# A nanobody against ribosomal protein L7Ae

A phenylalanine near the end of a helix was the most distinctive residue of the site studied here, on the RNA-binding ribosomal protein L7Ae from Bacillales. From that helix, the site continued through a short loop into a β-strand. The binder was a nanobody of 121 residues.

Target sequence: MSNEKARSLNQDSYVIGLKQTTKALMKHNVQMVIIAQDVNIHILSKVLSLAFETGVPIDFRPTRQELGSHYGIEVNATVVALLK

Starting nanobody: QVQLVESGGGLVQAGGSLRLSCAASGRTSGAYGMGWFRQAPGKEREFVAVVRRETGGKDYAHSVKGRFTISRDNAKNTVYLQMNSLKPEDTAVYYCAVLAREYSSPYKPYWGQGTQVTVSS

Modelled complex:
Amino acid sequence: MSNEKARSLNQDSYVIGLKQTTKALMKHNVQMVIIAQDVNIHILSKVLSLAFETGVPIDFRPTRQELGSHYGIEVNATVVALLK
Amino acid sequence: QVQLVESGGGLVQAGGSLRLSCAASGRTSGAYGMGWFRQAPGKEREFVAVVRRETGGKDYAHSVKGRFTISRDNAKNTVYLQMNSLKPEDTAVYYCAVLAREYSSPYKPYWGQGTQVTVSS
Repeated sequence: MSNEKARSLNQDSYVIGLKQTTKALMKHNVQMVIIAQDVNIHILSKVLSLAFETGVPIDFRPTRQELGSHYGIEVNATVVALLK
Repeated sequence: QVQLVESGGGLVQAGGSLRLSCAASGRTSGAYGMGWFRQAPGKEREFVAVVRRETGGKDYAHSVKGRFTISRDNAKNTVYLQMNSLKPEDTAVYYCAVLAREYSSPYKPYWGQGTQVTVSS
């Protein structure tokens, strides 16, 4: 199962991973970004810069494994963007 | 509401040092951490360094590791960026940032106005 698979979880959908999250932020299509806390922050540099510039809320999960499992993903997830 | 005020920027020769400060005021309880980003002319804003509030854990961009040190003074709600061995490539506007939240809400990013750092060769 790909880290880039999108899935709707409530009235919206989500994307997984740095590349897809960056694309969604650039399109102003992000409701919230969720980040694994066990990731070095510098890897997330562009995602964080975009979230800060656009005022998009940020939440955290303790680990990549927990973030992946929460969204039904069988691989670890660094970041998830909840779409509008 | 959180307000951030950066200071300490300026003009410095390559190989020199500067120390940036960022004082936070307003509601900073529950902050995840405070950090620094920078933006050079014609480039995207990039992460520089962060210090986490709860653990004091620090993280740096690869381009600044070993040269820059982030630190904090919790009593003053202030973070510092000690920048040593400065290179012309470090020339940028440096922005302070904080992730803060009320109670159980998601963290919101807050951004300073920026301070210019110019490194001449």

Binding was never measured, and every structure and outcome described here came from computational prediction. At each step, a script made one or more substitutions in the incumbent, the best design so far, and the variant was compared with it. Residues were numbered sequentially along each chain, without an antibody numbering scheme. The starting nanobody had no reliably predicted position on the target.

## CDR3, CDR1 and the target's strand

Step 1 changed proline 109 to tyrosine in CDR3 and was predicted to be harmful. A compact ring that restricts the backbone gave way to a large aromatic side chain. Neither version docked convincingly, so no contacts could explain the difference, and the starting design remained the incumbent.

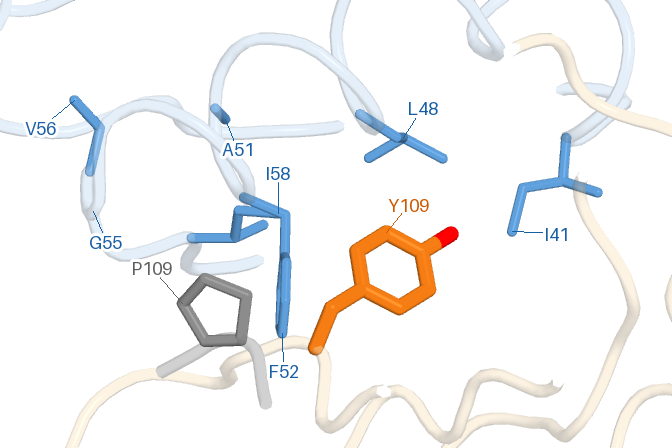
Proline 109 to tyrosine near target Ala51, Phe52 and Gly55, with the old side chain in gray, the new one in orange and target residues in blue. The close-ups each come from a single predicted structure, whose polar contacts are dashed; only those that persist from model to model count as bonds in the text.

Step 2 combined tyrosine 32 to threonine in CDR1 with proline 106 to isoleucine in CDR3, a pair predicted to be helpful. A well-defined complex now appeared, with the binder's Thr32 against target Phe60 and its Ile106 against target Asp59. Isoleucine is at home in extended backbone and may have helped CDR3 lie along the target's strand, although neither substitution was tested alone. Both were carried forward.

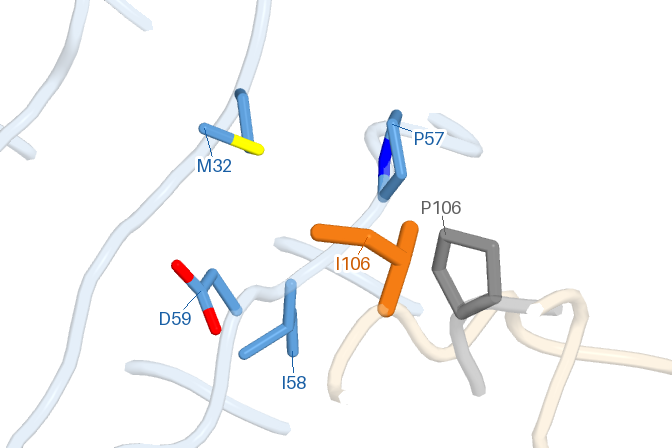
Proline 106 to isoleucine, beside target Met32, Pro57, Ile58 and Asp59.

In step 3, tyrosine 107 to leucine and proline 109 to leucine, both in CDR3, were together predicted to be harmful. The binder's Tyr107 had hydrogen-bonded backbone to backbone with target Ile58 and rested on target Phe60, while its Pro109 had touched target Ala51 and Phe52. With the leucines, the docking became uncertain. Leucine can make the same backbone bond, so the loss of the aromatic ring or of proline's shape and stiffness was the likelier cause. The pair was dropped.

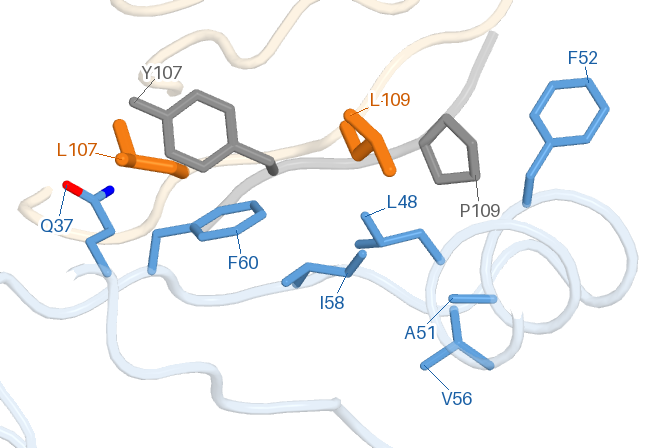
Tyrosine 107 to leucine and proline 109 to leucine, with target Ala51, Phe52, Ile58 and Phe60.

Glycine 30 to serine, in CDR1, was step 4, and the prediction marked it as harmful. The glycine had made no lasting contact with the target, yet the serine variant had no dependable binding position. Contacts did not explain this, though the loop may have needed a backbone conformation that glycine adopts more easily. Glycine stayed.

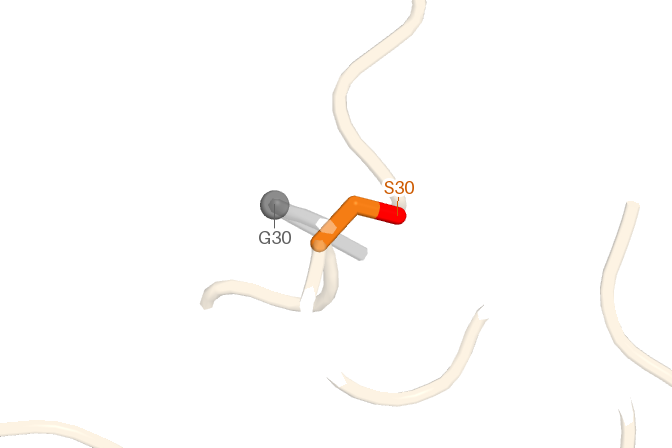
Glycine 30 to serine, with no target residue near enough to be drawn.

Step 5, serine 105 to lysine in CDR3, was predicted to be harmful. The serine had hydrogen-bonded to target Asp59 and Arg61, and its backbone had paired with that of target Phe60. With lysine, no clear complex was modelled. A short hydroxyl suits bonding close to a strand, whereas a long cation probably overshot those partners and may have been repelled by the arginine. The serine was retained.

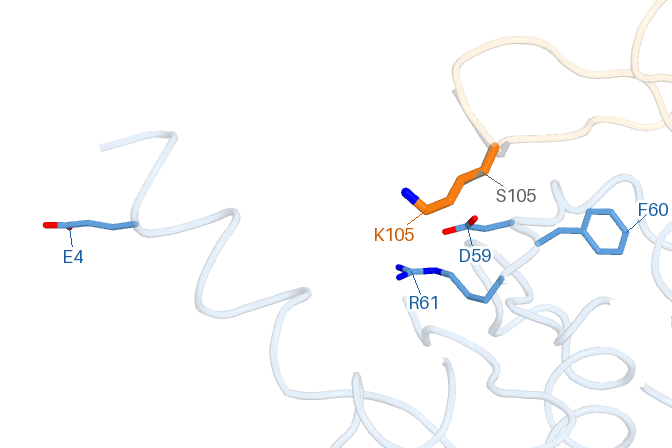
Serine 105 to lysine, near target Asp59, Phe60 and Arg61.

## Around the target's helix and its flanking loops

Step 6 paired arginine 52 to threonine in CDR2 with proline 109 to leucine in CDR3, and was predicted to be very harmful. The binder's Arg52 had hydrogen-bonded to target Gln37, including its backbone, and lain against that residue and target Leu44. The variant lost its defined position. Threonine was probably too short to reach these partners, but the binder's Pro109 had also been taken from target Ala51 and Phe52, so the blame could not be divided. Neither change was kept.

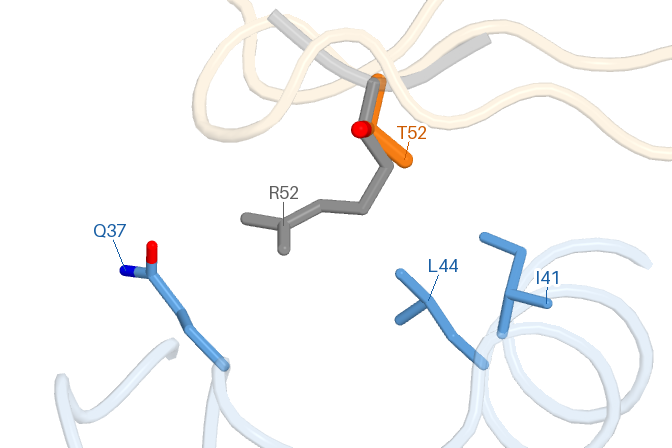
Arginine 52 to threonine, overlaid on the earlier design's pose, with target Gln37, Ile41 and Leu44.

For step 7, lysine 108 to isoleucine in CDR3, the predicted effect was harmful. The lysine had leaned on target Pro57, and the isoleucine variant could not be placed with confidence. A branched hydrophobic group may have fitted this edge of the interface less well than a flexible chain with a polar tip. The incumbent stood.

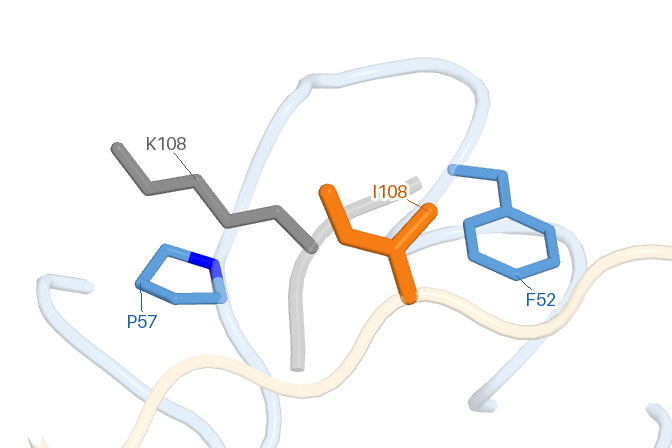
Lysine 108 to isoleucine, near target Phe52 and Pro57.

Alanine 97 to methionine, at the base of CDR3, was predicted to be harmful in step 8. The alanine's methyl group had met the ring of target Phe52, and with methionine the docking was no longer reliable. The longer side chain plausibly took up space that the ring needed, a reminder that a small residue can serve by leaving room. Alanine was kept.

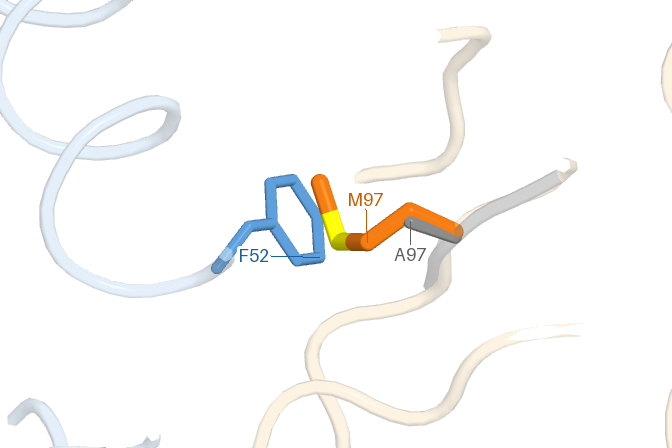
Alanine 97 to methionine, overlaid on the earlier design's pose, beside target Phe52.

## CDR1 and its surroundings

Step 9 took threonine 32 to lysine in CDR1, which was predicted to be helpful. Like the threonine, the lysine lay against target Phe60, but it also hydrogen-bonded to target Gln37. Its hydrocarbon stem and terminal amine seemed to suit a spot with both an aromatic and a polar neighbor.

Elsewhere, the binder's Glu44 and Arg45 formed salt bridges with target Lys46 and Glu53, respectively. Its Val50 and Asp59 lost hold of target Ser45, and its Arg52 left target Leu44. The benefit may therefore have been partly indirect. This variant became the incumbent.

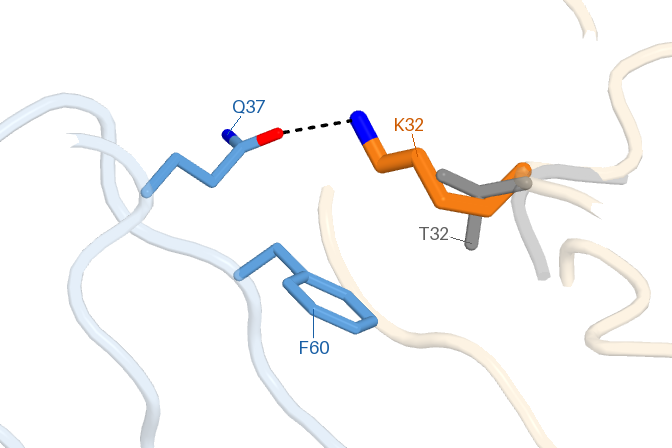
Threonine 32 to lysine, with target Gln37 and Phe60.

In step 10, glycine 33 to tyrosine in CDR1 came out as helpful in the prediction. Where glycine had made no stable contact, the tyrosine settled against target Ile41, Leu48 and Phe60. Its ring apparently filled a hydrophobic hollow between helix and strand.

The nanobody also shifted, so that its Asp59 regained the hydrogen bond to target Ser45 and its Ile106 reached target Met32. The salt bridges gained in step 9 disappeared, as did the bond from binder Ser105 to target Arg61. The new packing seemed to outweigh these losses, and tyrosine was adopted.

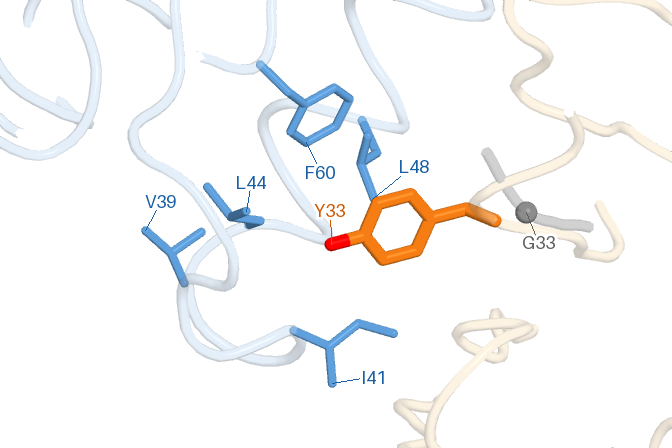
Glycine 33 to tyrosine, among target Ile41, Leu44, Leu48 and Phe60.

Step 11 brought methionine 34 to valine in CDR1, lysine 58 to serine in CDR2 and alanine 100 to arginine in CDR3, and the set was predicted to be helpful. Binder positions 34 and 100 had no consistent target contact before or after. The binder's Lys58 had only grazed target Ile41, and serine grazed both that residue and target His42.

In the framework, the binder's Arg45 recovered its salt bridge with target Glu53, and its Trp111 came to rest on the same glutamate. The contacts at the substituted positions did not explain the gain, and no single change could be credited. All three were carried forward.

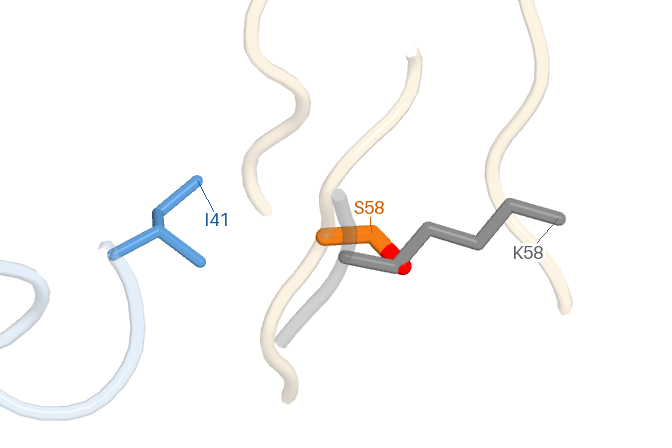
Lysine 58 to serine, near target Ile41.

## The hydrophobic patch and its rim

Proline 109 to isoleucine in CDR3, step 12, was predicted to be severely harmful. The proline had sat against target Phe52 and Gly55, whereas isoleucine touched target Ala51 and Phe52. The binder's Phe47 and Asp59 gained contacts with target Ser45 and Ile41, respectively, but its Phe37 and Arg45 lost target Glu53, salt bridge included. The bulkier residue may have pried the framework away from the end of the helix. Proline remained.

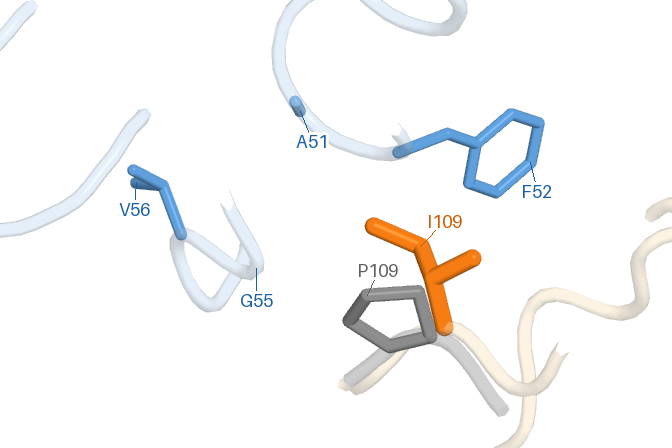
Proline 109 to isoleucine, with target Ala51, Phe52, Gly55 and Val56.

Step 13 changed tyrosine 33 to lysine in CDR1, and the predicted effect was strongly harmful. The ring's contacts with target Ile41, Leu48 and Phe60 gave way to an uncertain docking. Even glycine had allowed a defined complex, so the cost probably went beyond lost packing to that of placing a charge among hydrophobic side chains. The variant was discarded.

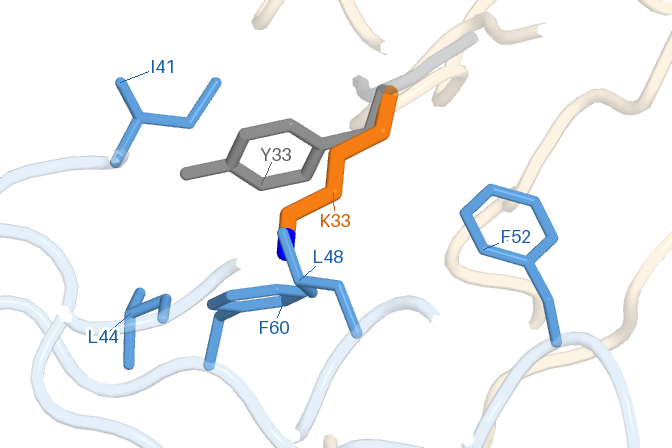
Tyrosine 33 to lysine, overlaid on the earlier design's pose, with target Ile41, Leu48, Phe52 and Phe60.

Serine 104 to glycine and lysine 108 to serine, made together in CDR3 at step 14, were predicted to be helpful. Binder position 104 stayed out of regular contact, and Ser108 only brushed target Pro57, on which the lysine had rested. The binder's Arg45 and Trp111 also lost their packing against target Glu53. The contacts thus offered no explanation, although glycine may have eased the turn of the loop. Both substitutions entered the incumbent.

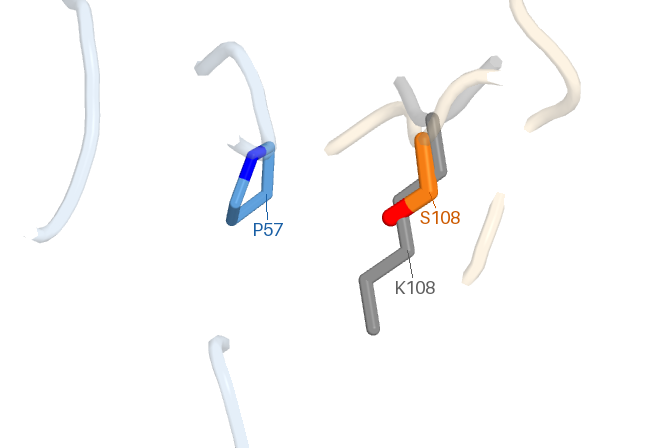
Lysine 108 to serine, beside target Pro57.

Step 15, leucine 99 to tyrosine in CDR3, was predicted to be helpful. Leucine had made nonpolar contacts with target Phe52, Ile58 and Phe60. Tyrosine kept Phe52 and Ile58, exchanged Phe60 for Ala51, and hydrogen-bonded to the backbone of target Ala51 and Val56. The binder's Arg45 and Trp111 also closed back onto target Glu53. A ring tipped with a hydroxyl appeared to suit this spot, where a hydrophobic surface ended in accessible backbone groups. The tyrosine was carried forward.

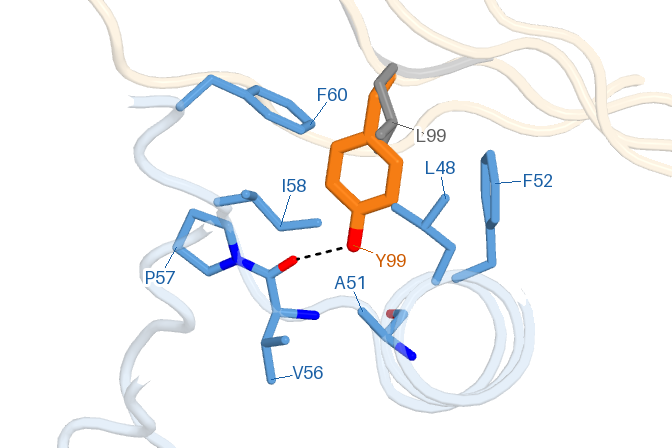
Leucine 99 to tyrosine, with target Ala51, Phe52, Val56, Ile58 and Phe60.

Step 16 joined serine 58 to aspartate in CDR2 with proline 109 to valine in CDR3, and was predicted to be harmless, with no clear gain. Aspartate, like serine, hardly reached target Ile41 and His42. Valine kept the proline's contact with target Gly55 and added target Phe52. The binder's Tyr33 also gained target Phe52, while its Lys32 stopped packing against target Gln37. Valine, being close to proline in size, may have fitted where larger residues had not, though it was never tested alone. The incumbent was unchanged.

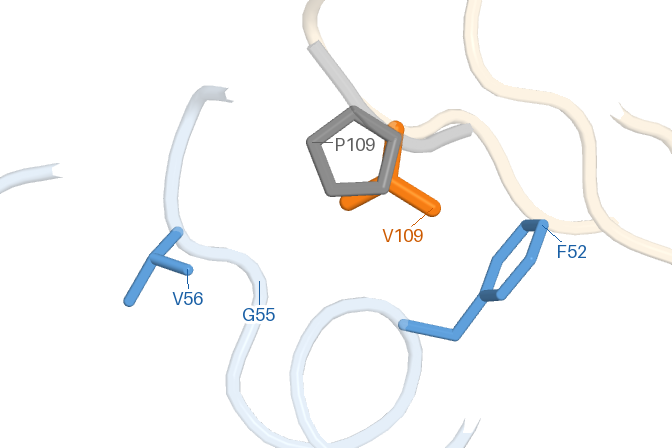
Proline 109 to valine, near target Phe52, Gly55 and Val56.

## What the target asked of a binder

The best design overall was the one from step 15. It was predicted to be far better than the start, and its interface was modelled with confidence.

Final nanobody: QVQLVESGGGLVQAGGSLRLSCAASGRTSGAKYVGWFRQAPGKEREFVAVVRRETGGSDYAHSVKGRFTISRDNAKNTVYLQMNSLKPEDTAVYYCAVYRREYGSIYSPYWGQGTQVTVSS

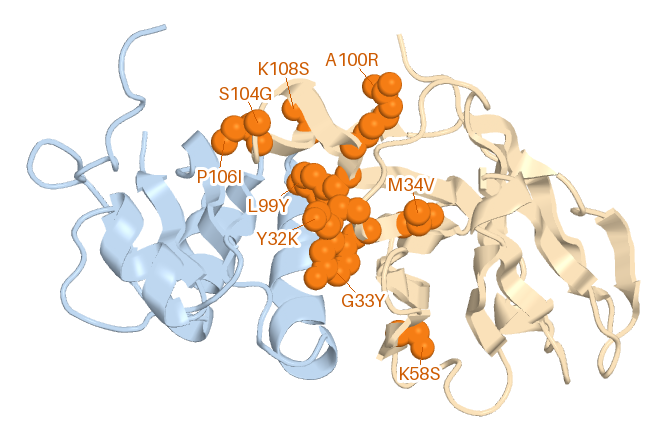
The whole final complex, with the target in pale blue, the binder in pale orange and side chains that differ from the start as orange spheres.

The predictions favored tyrosines at binder positions 33 and 99, the first covering target Ile41, Leu48 and Phe60, and the second lying on target Phe52 while bonding to nearby backbone. Around that phenylalanine, they favored a small residue at binder position 97 and a compact one, proline or perhaps valine, at 109. The framework's Phe37 and Trp111 completed the enclosure, with Arg45 paired to target Glu53.

Along the target's strand, the favored arrangement was backbone pairing through the binder's Ser105 and Tyr107, with Ile106 between them. Long polar side chains, the binder's Lys32 and Arg52, reached target Gln37, and the binder's Asp59 bonded to target His42 and Ser45.

The predictions argued against lysine at binder positions 33 and 105, extra bulk at 97 and 109, isoleucine at 108 and serine in place of Gly30. Overall, they favored aromatic rings on the target's hydrophobic surface, little bulk where the fit was close, and polar groups of the right length around the rim.